User: The target is the phage gp6-like head-tail connector protein from Bacillaceae.

Target sequence: MLEKLKNYLRVTWDDENEDLDQILKRGKDYLNEIAGVELDFEKDSLAIQLLLDFGRYVYNNSFELFEANFESQLLRLSLREGLKEHAENE

Starting antibody Fv, numbered sequentially along each chain: VH: QVQLQESGAEVMKPGASVKISCKATGYTSDDDLAEWVKQRPGHGLEWIGEILLEYGLTYYNEKFKGKATFTADTSSNTAYMQLSSLTSEDSAVYYCARFHKAKDYWGQGTTLTVSS VL: DIELTQSPATLSVTPGDSVSLSCRASQSINRRLHWYQQKSHESPRLLIKYASTLESGIPSRFSGSGSGTDFTLSINSVETEDFGMYFCQQIFLPPLTFGGGTKLEIK

The two are predicted to dock like this:
């Protein structure tokens, strides 16, 4: 995931690898809280998209713009996981 | 040796659709990002959007939502852009650019002419 | 959207002159700016990445500077092969917009 984020940001240096890993950790925690489950950030394309764009916006000090610009996708993530939980309980 | 090859020039009628291809040779498409750029005389360069080929994840410039649709075929290392409901405003040169492992590669451009 | 304003629109110079091209962003983009050269009938070519990092294979007479909102591309001793269009692009936030361009032409 670190190398994917670096390509997405067009970052070519290694000096920020620890900082980028912390951004990824923060992003996973944030998205898991919204979903109410632990997401699969290797196979779930909506989760991967949101994590990479979380990383891009946070890296560029623009977290409030991330929430504004991805409001519908974040809502879709939350609703999708609620529907899965409902189906599994029936 | 990396090369990007775009599909050839197209002449289309208004209202039609066209699909432009961008094939890369010399590397694999994992972690590969393709961008699409429009250029008309007097309008400079316009960023249409991007696709992350491995996952098919897209980001569109709002100006091109509903006009452009990106897809990818990772087995052939090819990115695609479809333009729908063509008008004369869509007549332009369209570039694909690929960012892969800290390097930027550009296709030769695809000239689209929309005329009645 | 982040707007990039390039100035001047056209620069007319003699080979051997040194020039500076300006790109101004509508908000701070830190150093998330690329510079491209486009010669007539050619694809854009990346010159400078991240405001000041010279791309591999680009002559050292090209340099970039700036951070925040004000950016400069400098060409020391312009050569005949340098004439063409120059564009800046921000890679800070989508849409990844381009400036309107500066035409460098022979006087």
């Amino acid at each position: 995931m670190l190398e994917k984020l670096k390509n997405y940001l067009r970052v070519t240096w290694d000096d920020e690898n620890e900082d980028l890993d912390q951004i990824l950790k923060r992003g996973k925690d944030y998205l898991n809280e919204i979903a109410g489950v632990e997401l699969d950030f290797e196979k779930d394309s909506l989760a991967i998209q949101l994590l990479l764009d979380f990383g891009r916006y946070v890296y560029n000090n623009s977290f409030e713009l991330f929430e504004a610009n991805f409001e519908s996708q974040l809502l879709r993530l939350s609703l999708r996981e609620g529907l899965k939980e409902h189906a599994e309980n029936e | 040796q990396v090369q990007l090859q775009e599909s050839g020039a197209e002449v289309m009628k208004p209202g039609a659709s066209v699909k432009i291809s961008c094939k890369a040779t010399g590397y694999t498409s994992d972690d590969d990002l393709a961008e699409w750029v429009k250029q008309r005389p007097g309008h400079g360069l316009e960023w249409i959007g991007e696709i992350l080929l491995e996952y098919g994840l897209t980001y569109y410039n709002e100006k091109f939502k509903g006009k452009a649709t990106f897809t990818a075929d990772t087995s052939s290392n090819t990115a695609y852009m479809q333009l729908s409901s063509l008008t004369s405003e869509d007549s332009a040169v369209y570039y694909c650019a690929r960012f892969h492992k800290a390097k930027d590669y550009w296709g030769q451009g695809t000239t689209l002419t929309v005329s009645s | 959207d982040i707007e990039l304003t390039q100035s001047p629109a056209t620069l007319s110079v003699t080979p051997g002159d040194s020039v500076s091209l300006s790109c101004r962003a509508s908000q701070s983009i830190n150093r998330r700016l690329h510079w491209y050269q486009q010669k007539s009938h050619e694809s854009p070519r990346l010159l400078i990445k991240y405001a000041s990092t010279l791309e591999s294979g680009i002559p050292s007479r090209f340099s970039g500077s700036g951070s925040g909102t004000d950016f400069t591309l400098s060409i020391n001793s312009v050569e005949t092969e340098d004439f063409g269009m120059y564009f800046c692009q921000q890679i800070f936030l989508p849409p990844l917009t381009f400036g309107g361009g500066t035409k460098l032409e022979i006087k």

Advisor: All structures and binding outcomes here are predictions, with no experimental measurement behind them.

User: The first design makes heavy D31N and light F92S. Heavy Asp31 salt-bridges target Lys4 and bonds to Asn7, while light Phe92 rests against target Asn60. What happens?

Advisor: It outperforms the start in silico and becomes the incumbent. Heavy Asn31 trades the salt bridge for packing against target Lys4 and Asn7 and a hydrogen bond to Glu3's backbone. Light Ser92 adds a hydrogen bond to target Asn60. Either new polar contact might help.

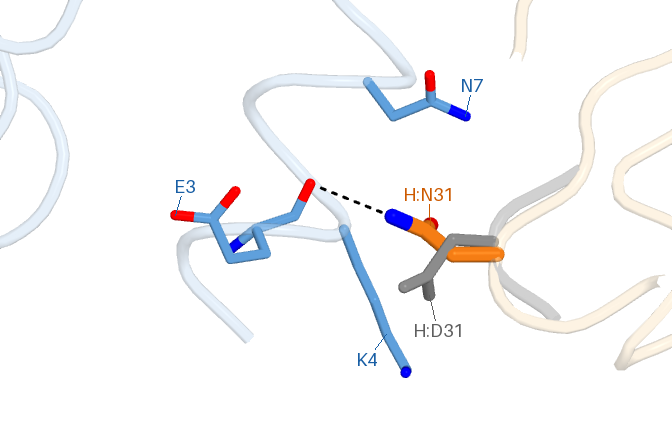
Heavy D31N, with the old side chain gray, the new one orange, and target Glu3, Lys4 and Asn7 blue. These views use one predicted model apiece and draw its polar contacts as dashes; the description keeps to bonds found in a majority of the models.

User: What about heavy L33Q and F99T? Heavy Leu33 grazes target Asn7, Tyr8 and Arg10; heavy Phe99 lies against target Arg10 and Thr12.

Advisor: This design comes out far behind the incumbent in the prediction. No reliable pose emerges, so a need for hydrophobic cover around target Arg10 is only an inference.

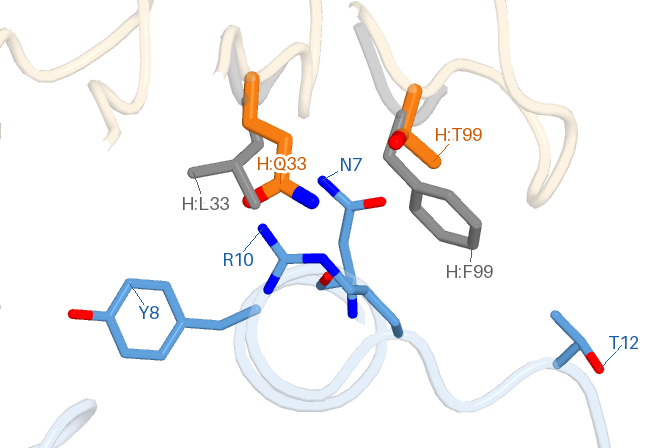
Heavy F99T and L33Q overlaid on the earlier pose, with target Asn7, Tyr8, Arg10 and Thr12.

User: And heavy L57I with light T53R? Heavy Leu57 touches target Ser45, Ile48 and Gln49; light Thr53 has no consistent partner.

Advisor: The pair is predicted to improve binding and is kept. Heavy Ile57 retains target Ile48 and Gln49, while light Arg53 reaches target Trp13. Arginine can lie favorably against an aromatic ring, which may explain the gain, though neither replacement is tested alone.

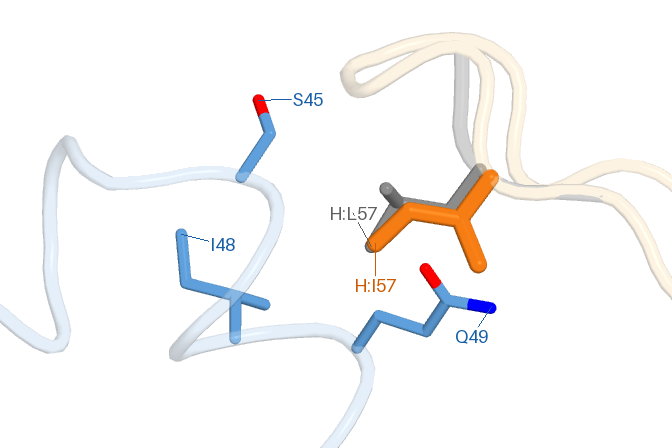
Heavy L57I beside target Ser45, Ile48 and Gln49.

User: How do heavy L52I and light S92F fare? Heavy Leu52 skims target Leu52, and light Ser92 hydrogen-bonds to target Asn60.

Advisor: They underperform the incumbent in silico. Heavy Ile52 meets target Tyr8, but light Phe92 swaps the side-chain bond to target Asn60 for packing, and light Leu93 loses that asparagine. These losses may outweigh the gains.

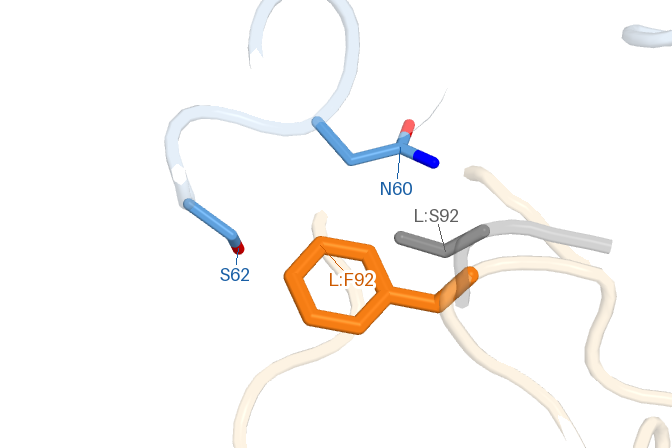
Light S92F near target Asn60 and Ser62.

User: Consider heavy N31D and L33I. Heavy Asn31 sits against target Lys4 and Asn7, and heavy Leu33 against target Arg10.

Advisor: By the model, this design is less likely to bind. Heavy Asp31 regains its salt bridge to target Lys4, and heavy Ile33 touches target Asn7, Tyr8 and Arg10, so the contacts don't explain the decline.

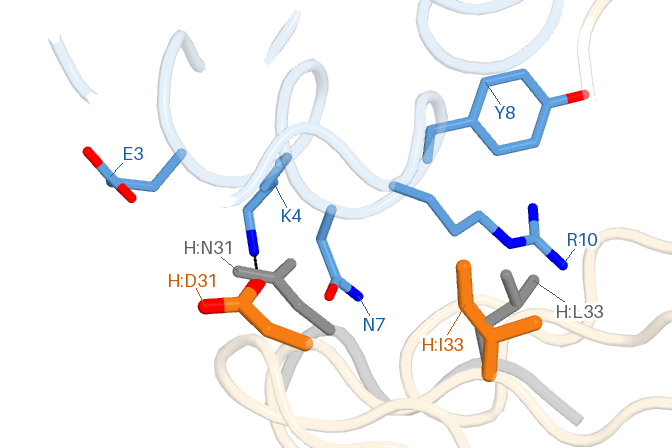
Heavy N31D and L33I with target Lys4, Asn7, Tyr8 and Arg10.

User: What of heavy Y55F and F99I? Heavy Tyr55 hydrogen-bonds to target Lys4 and touches Ile48; heavy Phe99 covers target Asn7, Arg10 and Thr12.

Advisor: Together they are predicted to destabilize the complex. Heavy Phe55 contacts target Ser45 and Ile48 but loses Lys4, and heavy Ile99 keeps only target Arg10. The missing tyrosine hydroxyl is one plausible cause.

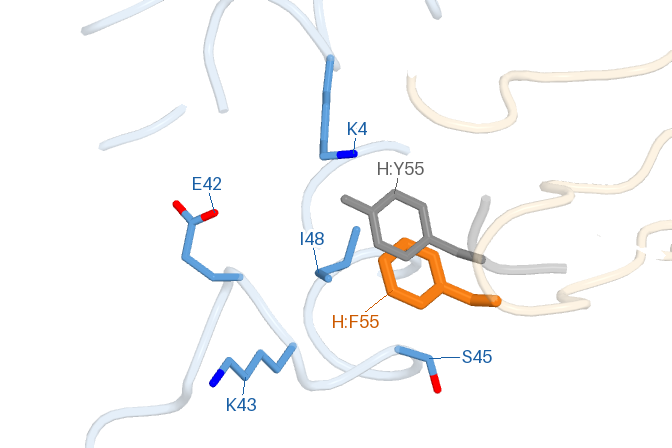
Heavy Y55F among target Lys4, Ser45 and Ile48.

User: Suppose the replacements are heavy L33A and F99A. Both old residues touch target Arg10, and the phenylalanine also meets Asn7 and Thr12.

Advisor: That comes out behind in the prediction. The pose shifts: heavy Ala33 has no stable contact, heavy Ala99 retains only target Arg10, and heavy Glu50 loses its salt bridge to that arginine. Larger side chains probably help hold it in place.

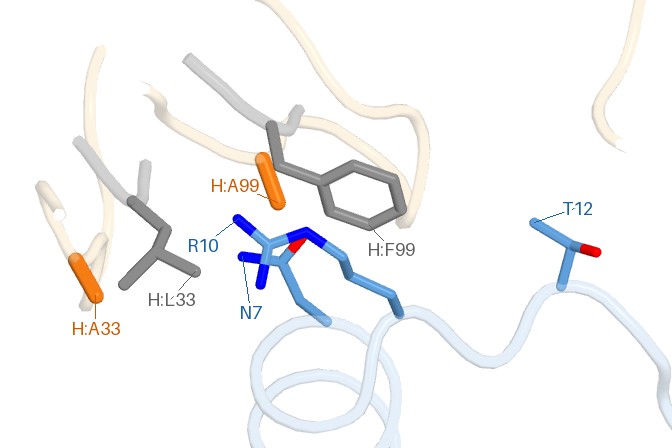
Heavy F99A and L33A with target Asn7, Arg10 and Thr12.

User: What happens with light N30L, S92F and P94Q? Light Asn30 lacks a steady partner, light Ser92 bonds to target Asn60, and light Pro94 leans on target Arg56.

Advisor: This design outperforms by a wide margin in silico and becomes the incumbent. Light Leu30 and Phe92 both pack against target Asn60. Light Gln94 and heavy Tyr59 hydrogen-bond to target Tyr8, although heavy Glu50 loses its salt bridge to target Arg56. The new network may drive the gain. Light S92F also appears in a losing design, so its value may depend on its companions.

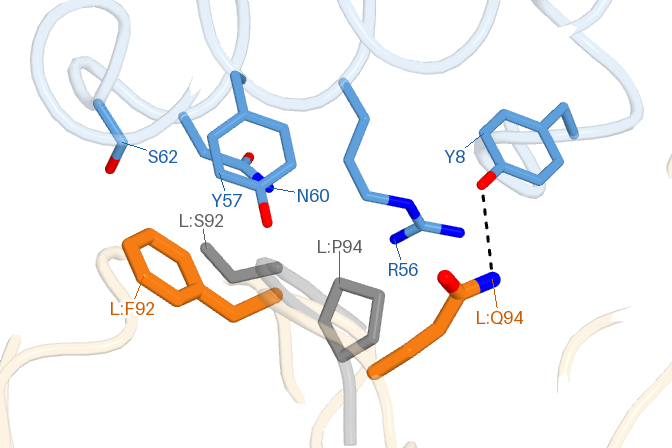
Light S92F and P94Q with target Tyr8, Arg56, Tyr57 and Asn60.

User: And heavy Y59H and F99Y with light L96I? Heavy Tyr59 bonds to target Tyr8 and Asp53, heavy Phe99 contacts target Asn7 and Arg10, and light Leu96 brushes target Arg10 and Arg56.

Advisor: They are predicted to impair binding severely. Heavy His59 turns to target Tyr57 and Asn69, heavy Tyr99 touches only target Asn7, and light Ile96 has no lasting contact. Heavy Glu50 switches from target Arg10 to Arg56. Disruption around target Tyr8 and Arg10 is the likely cost.

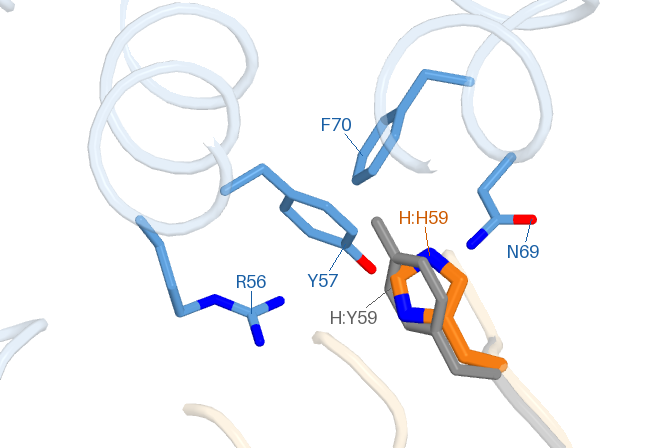
Heavy Y59H, with the old binder overlaid on the new pose, near target Arg56, Tyr57, Asn69 and Phe70.

User: How about heavy A102F and light I91D? Heavy Ala102 contacts target Asn7, Arg10, Val11 and Thr12; light Ile91's backbone bonds to target Arg56.

Advisor: The model makes this design much less likely to bind and finds no dependable pose. Phenylalanine may crowd the target loop, or aspartate may bury a charge unfavorably.

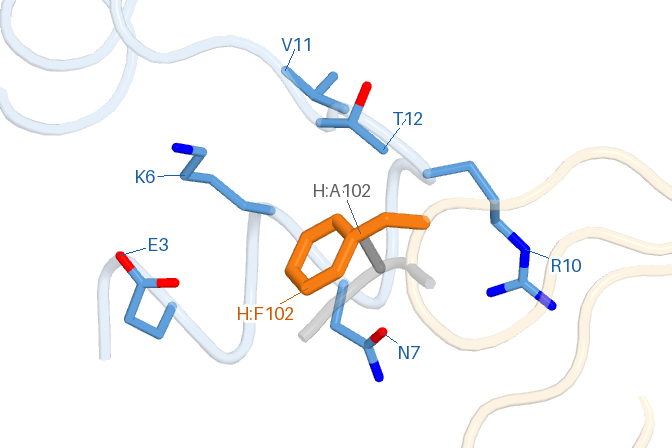
Heavy A102F beside target Asn7, Arg10, Val11 and Thr12.

User: Take light L93M, Q94F and L96D. The old residues respectively touch target Tyr57, bond to Tyr8, and graze Arg10 and Arg56.

Advisor: The prediction puts this far behind. Light Asp96 salt-bridges target Arg56 and light Phe94 packs against it, while light Met93 only skims target Leu65. Losing the glutamine's bond to target Tyr8 and heavy Glu50's bridge to target Arg10 may outweigh the new pairing.

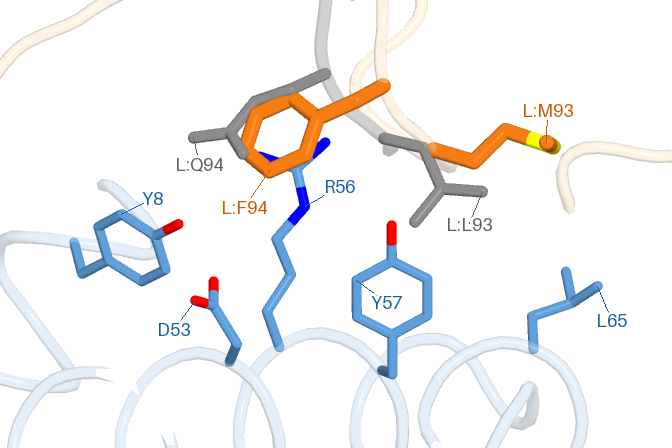
Light Q94F and L93M with target Tyr8, Arg56, Tyr57 and Leu65.

User: What about heavy L33F and I57L with light Y50W? Heavy Leu33 touches target Arg10, and heavy Ile57 target Ser45, Ile48 and Gln49. Light Tyr50 bonds to target Leu9's backbone and meets Val11, Trp13 and Tyr59.

Advisor: These are predicted to destabilize the complex greatly. Heavy Leu57 keeps the same partners, heavy Phe33 moves to target Asn7, and light Trp50 gains target Arg10 but forfeits the backbone bond. Heavy Tyr59 loses its bonds to target Tyr8 and Asp53, suggesting that the added bulk distorts the fit.

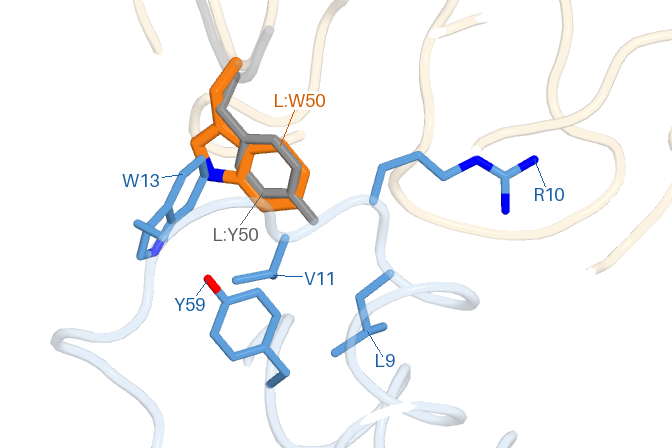
Light Y50W among target Leu9, Arg10, Val11, Trp13 and Tyr59.

User: And heavy E50D with light R32E and R53I? Heavy Glu50 salt-bridges target Arg10, light Arg32 bonds to target Tyr59 and Asn60, and light Arg53 rests on target Trp13.

Advisor: This design underperforms badly in silico, with no trustworthy pose. The shorter acid may miss target Arg10, and removing both arginines may sacrifice their contacts.

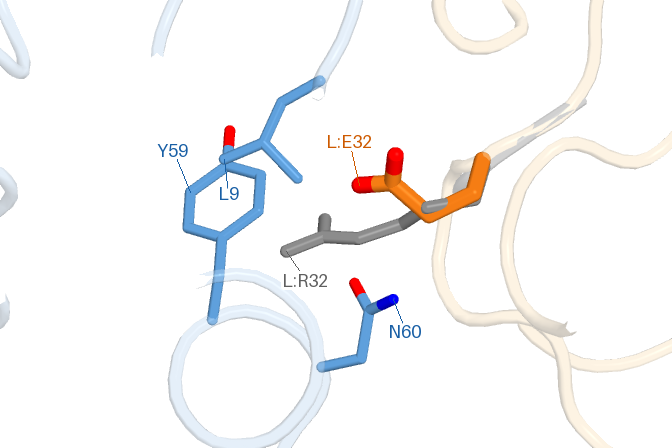
Light R32E overlaid on the earlier pose, with target Leu9, Tyr59 and Asn60.

User: How do heavy F99I and K103R fare with light E55L? Heavy Phe99 contacts target Asn7 and Arg10, heavy Lys103 grazes target Thr12, and light Glu55 has no regular partner.

Advisor: They are predicted to stabilize the complex and carry forward. The replaced positions keep the same contacts, while heavy Asn31 trades a bond to target Lys4 for contacts with Glu3 and Asn7. That leaves the gain largely unexplained.

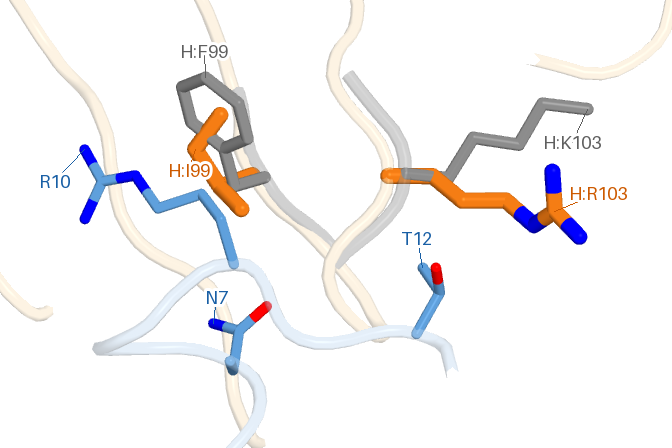
Heavy F99I and K103R near target Asn7, Arg10 and Thr12.

User: What of heavy D32T and Y59N with light K49R? Heavy Asp32 brushes target Asn7, heavy Tyr59 bonds and packs with target Tyr8 and Asp53, and light Lys49 bonds to target Arg10's backbone.

Advisor: Binding is predicted to be sharply impaired. Heavy Thr32 still brushes target Asn7, and light Arg49 adds target Thr12 and Trp13. Heavy Asn59 keeps only the bond to target Tyr8, suggesting that tyrosine's ring and reach matter.

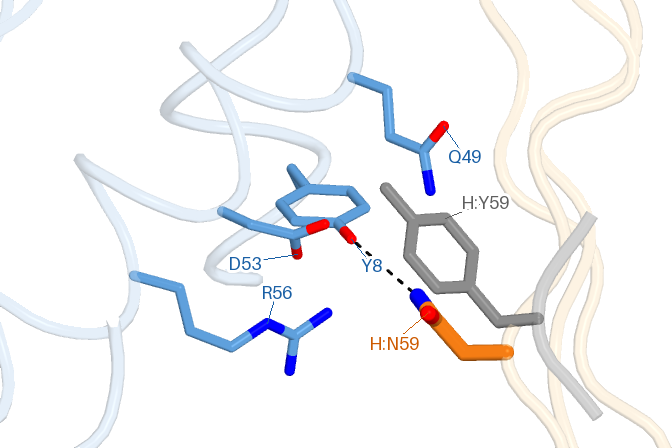
Heavy Y59N with target Tyr8, Gln49, Asp53 and Arg56.

User: Which design is best overall, and what does this target want?

Advisor: The incumbent comes out far ahead of the start, with a confidently predicted interface. It carries heavy D31N, L57I, F99I and K103R, plus light N30L, T53R, E55L and P94Q. Light position 92 is back to phenylalanine.

Its sequence: VH: QVQLQESGAEVMKPGASVKISCKATGYTSDNDLAEWVKQRPGHGLEWIGEILLEYGITYYNEKFKGKATFTADTSSNTAYMQLSSLTSEDSAVYYCARIHKARDYWGQGTTLTVSS VL: DIELTQSPATLSVTPGDSVSLSCRASQSILRRLHWYQQKSHESPRLLIKYASRLLSGIPSRFSGSGSGTDFTLSINSVETEDFGMYFCQQIFLQPLTFGGGTKLEIK

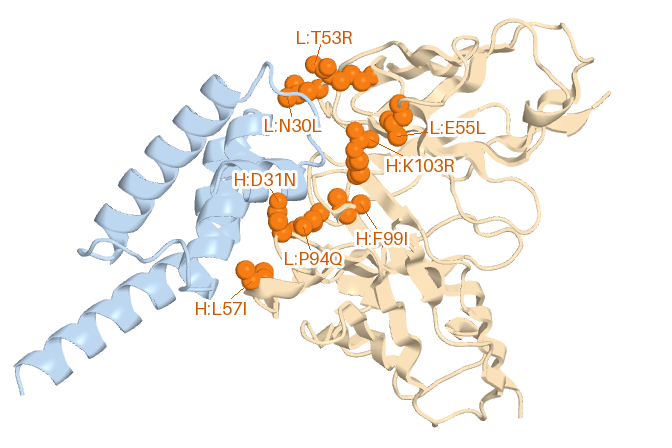
The final complex, with the target pale blue, the binder pale orange, and side chains that differ from the start as orange spheres.

The predictions favor surrounding target Arg10 with acids, heavy Glu35 and Glu50, and hydrophobic side chains, heavy Leu33, Ile99 and the small Ala102. They favor hydrogen bonds to target Tyr8 from heavy Tyr59 and light Gln94, and enclosing target Asn60 with light Leu30, Arg32 and Phe92.

Elsewhere they prefer neutral heavy Asn31 beside target Asn7, aliphatic heavy Ile57 against target Ile48, light Arg53 on target Trp13, and hydrogen-bonding tyrosines at heavy 55 and light 50.

They disfavor shrinking heavy 33 and 99 together, bulkier residues at heavy 33, heavy 102 or light 50, replacing heavy Tyr59, and new acids at light 32, 91 or 96. Because replacements always come in groups, each single-position preference remains an inference.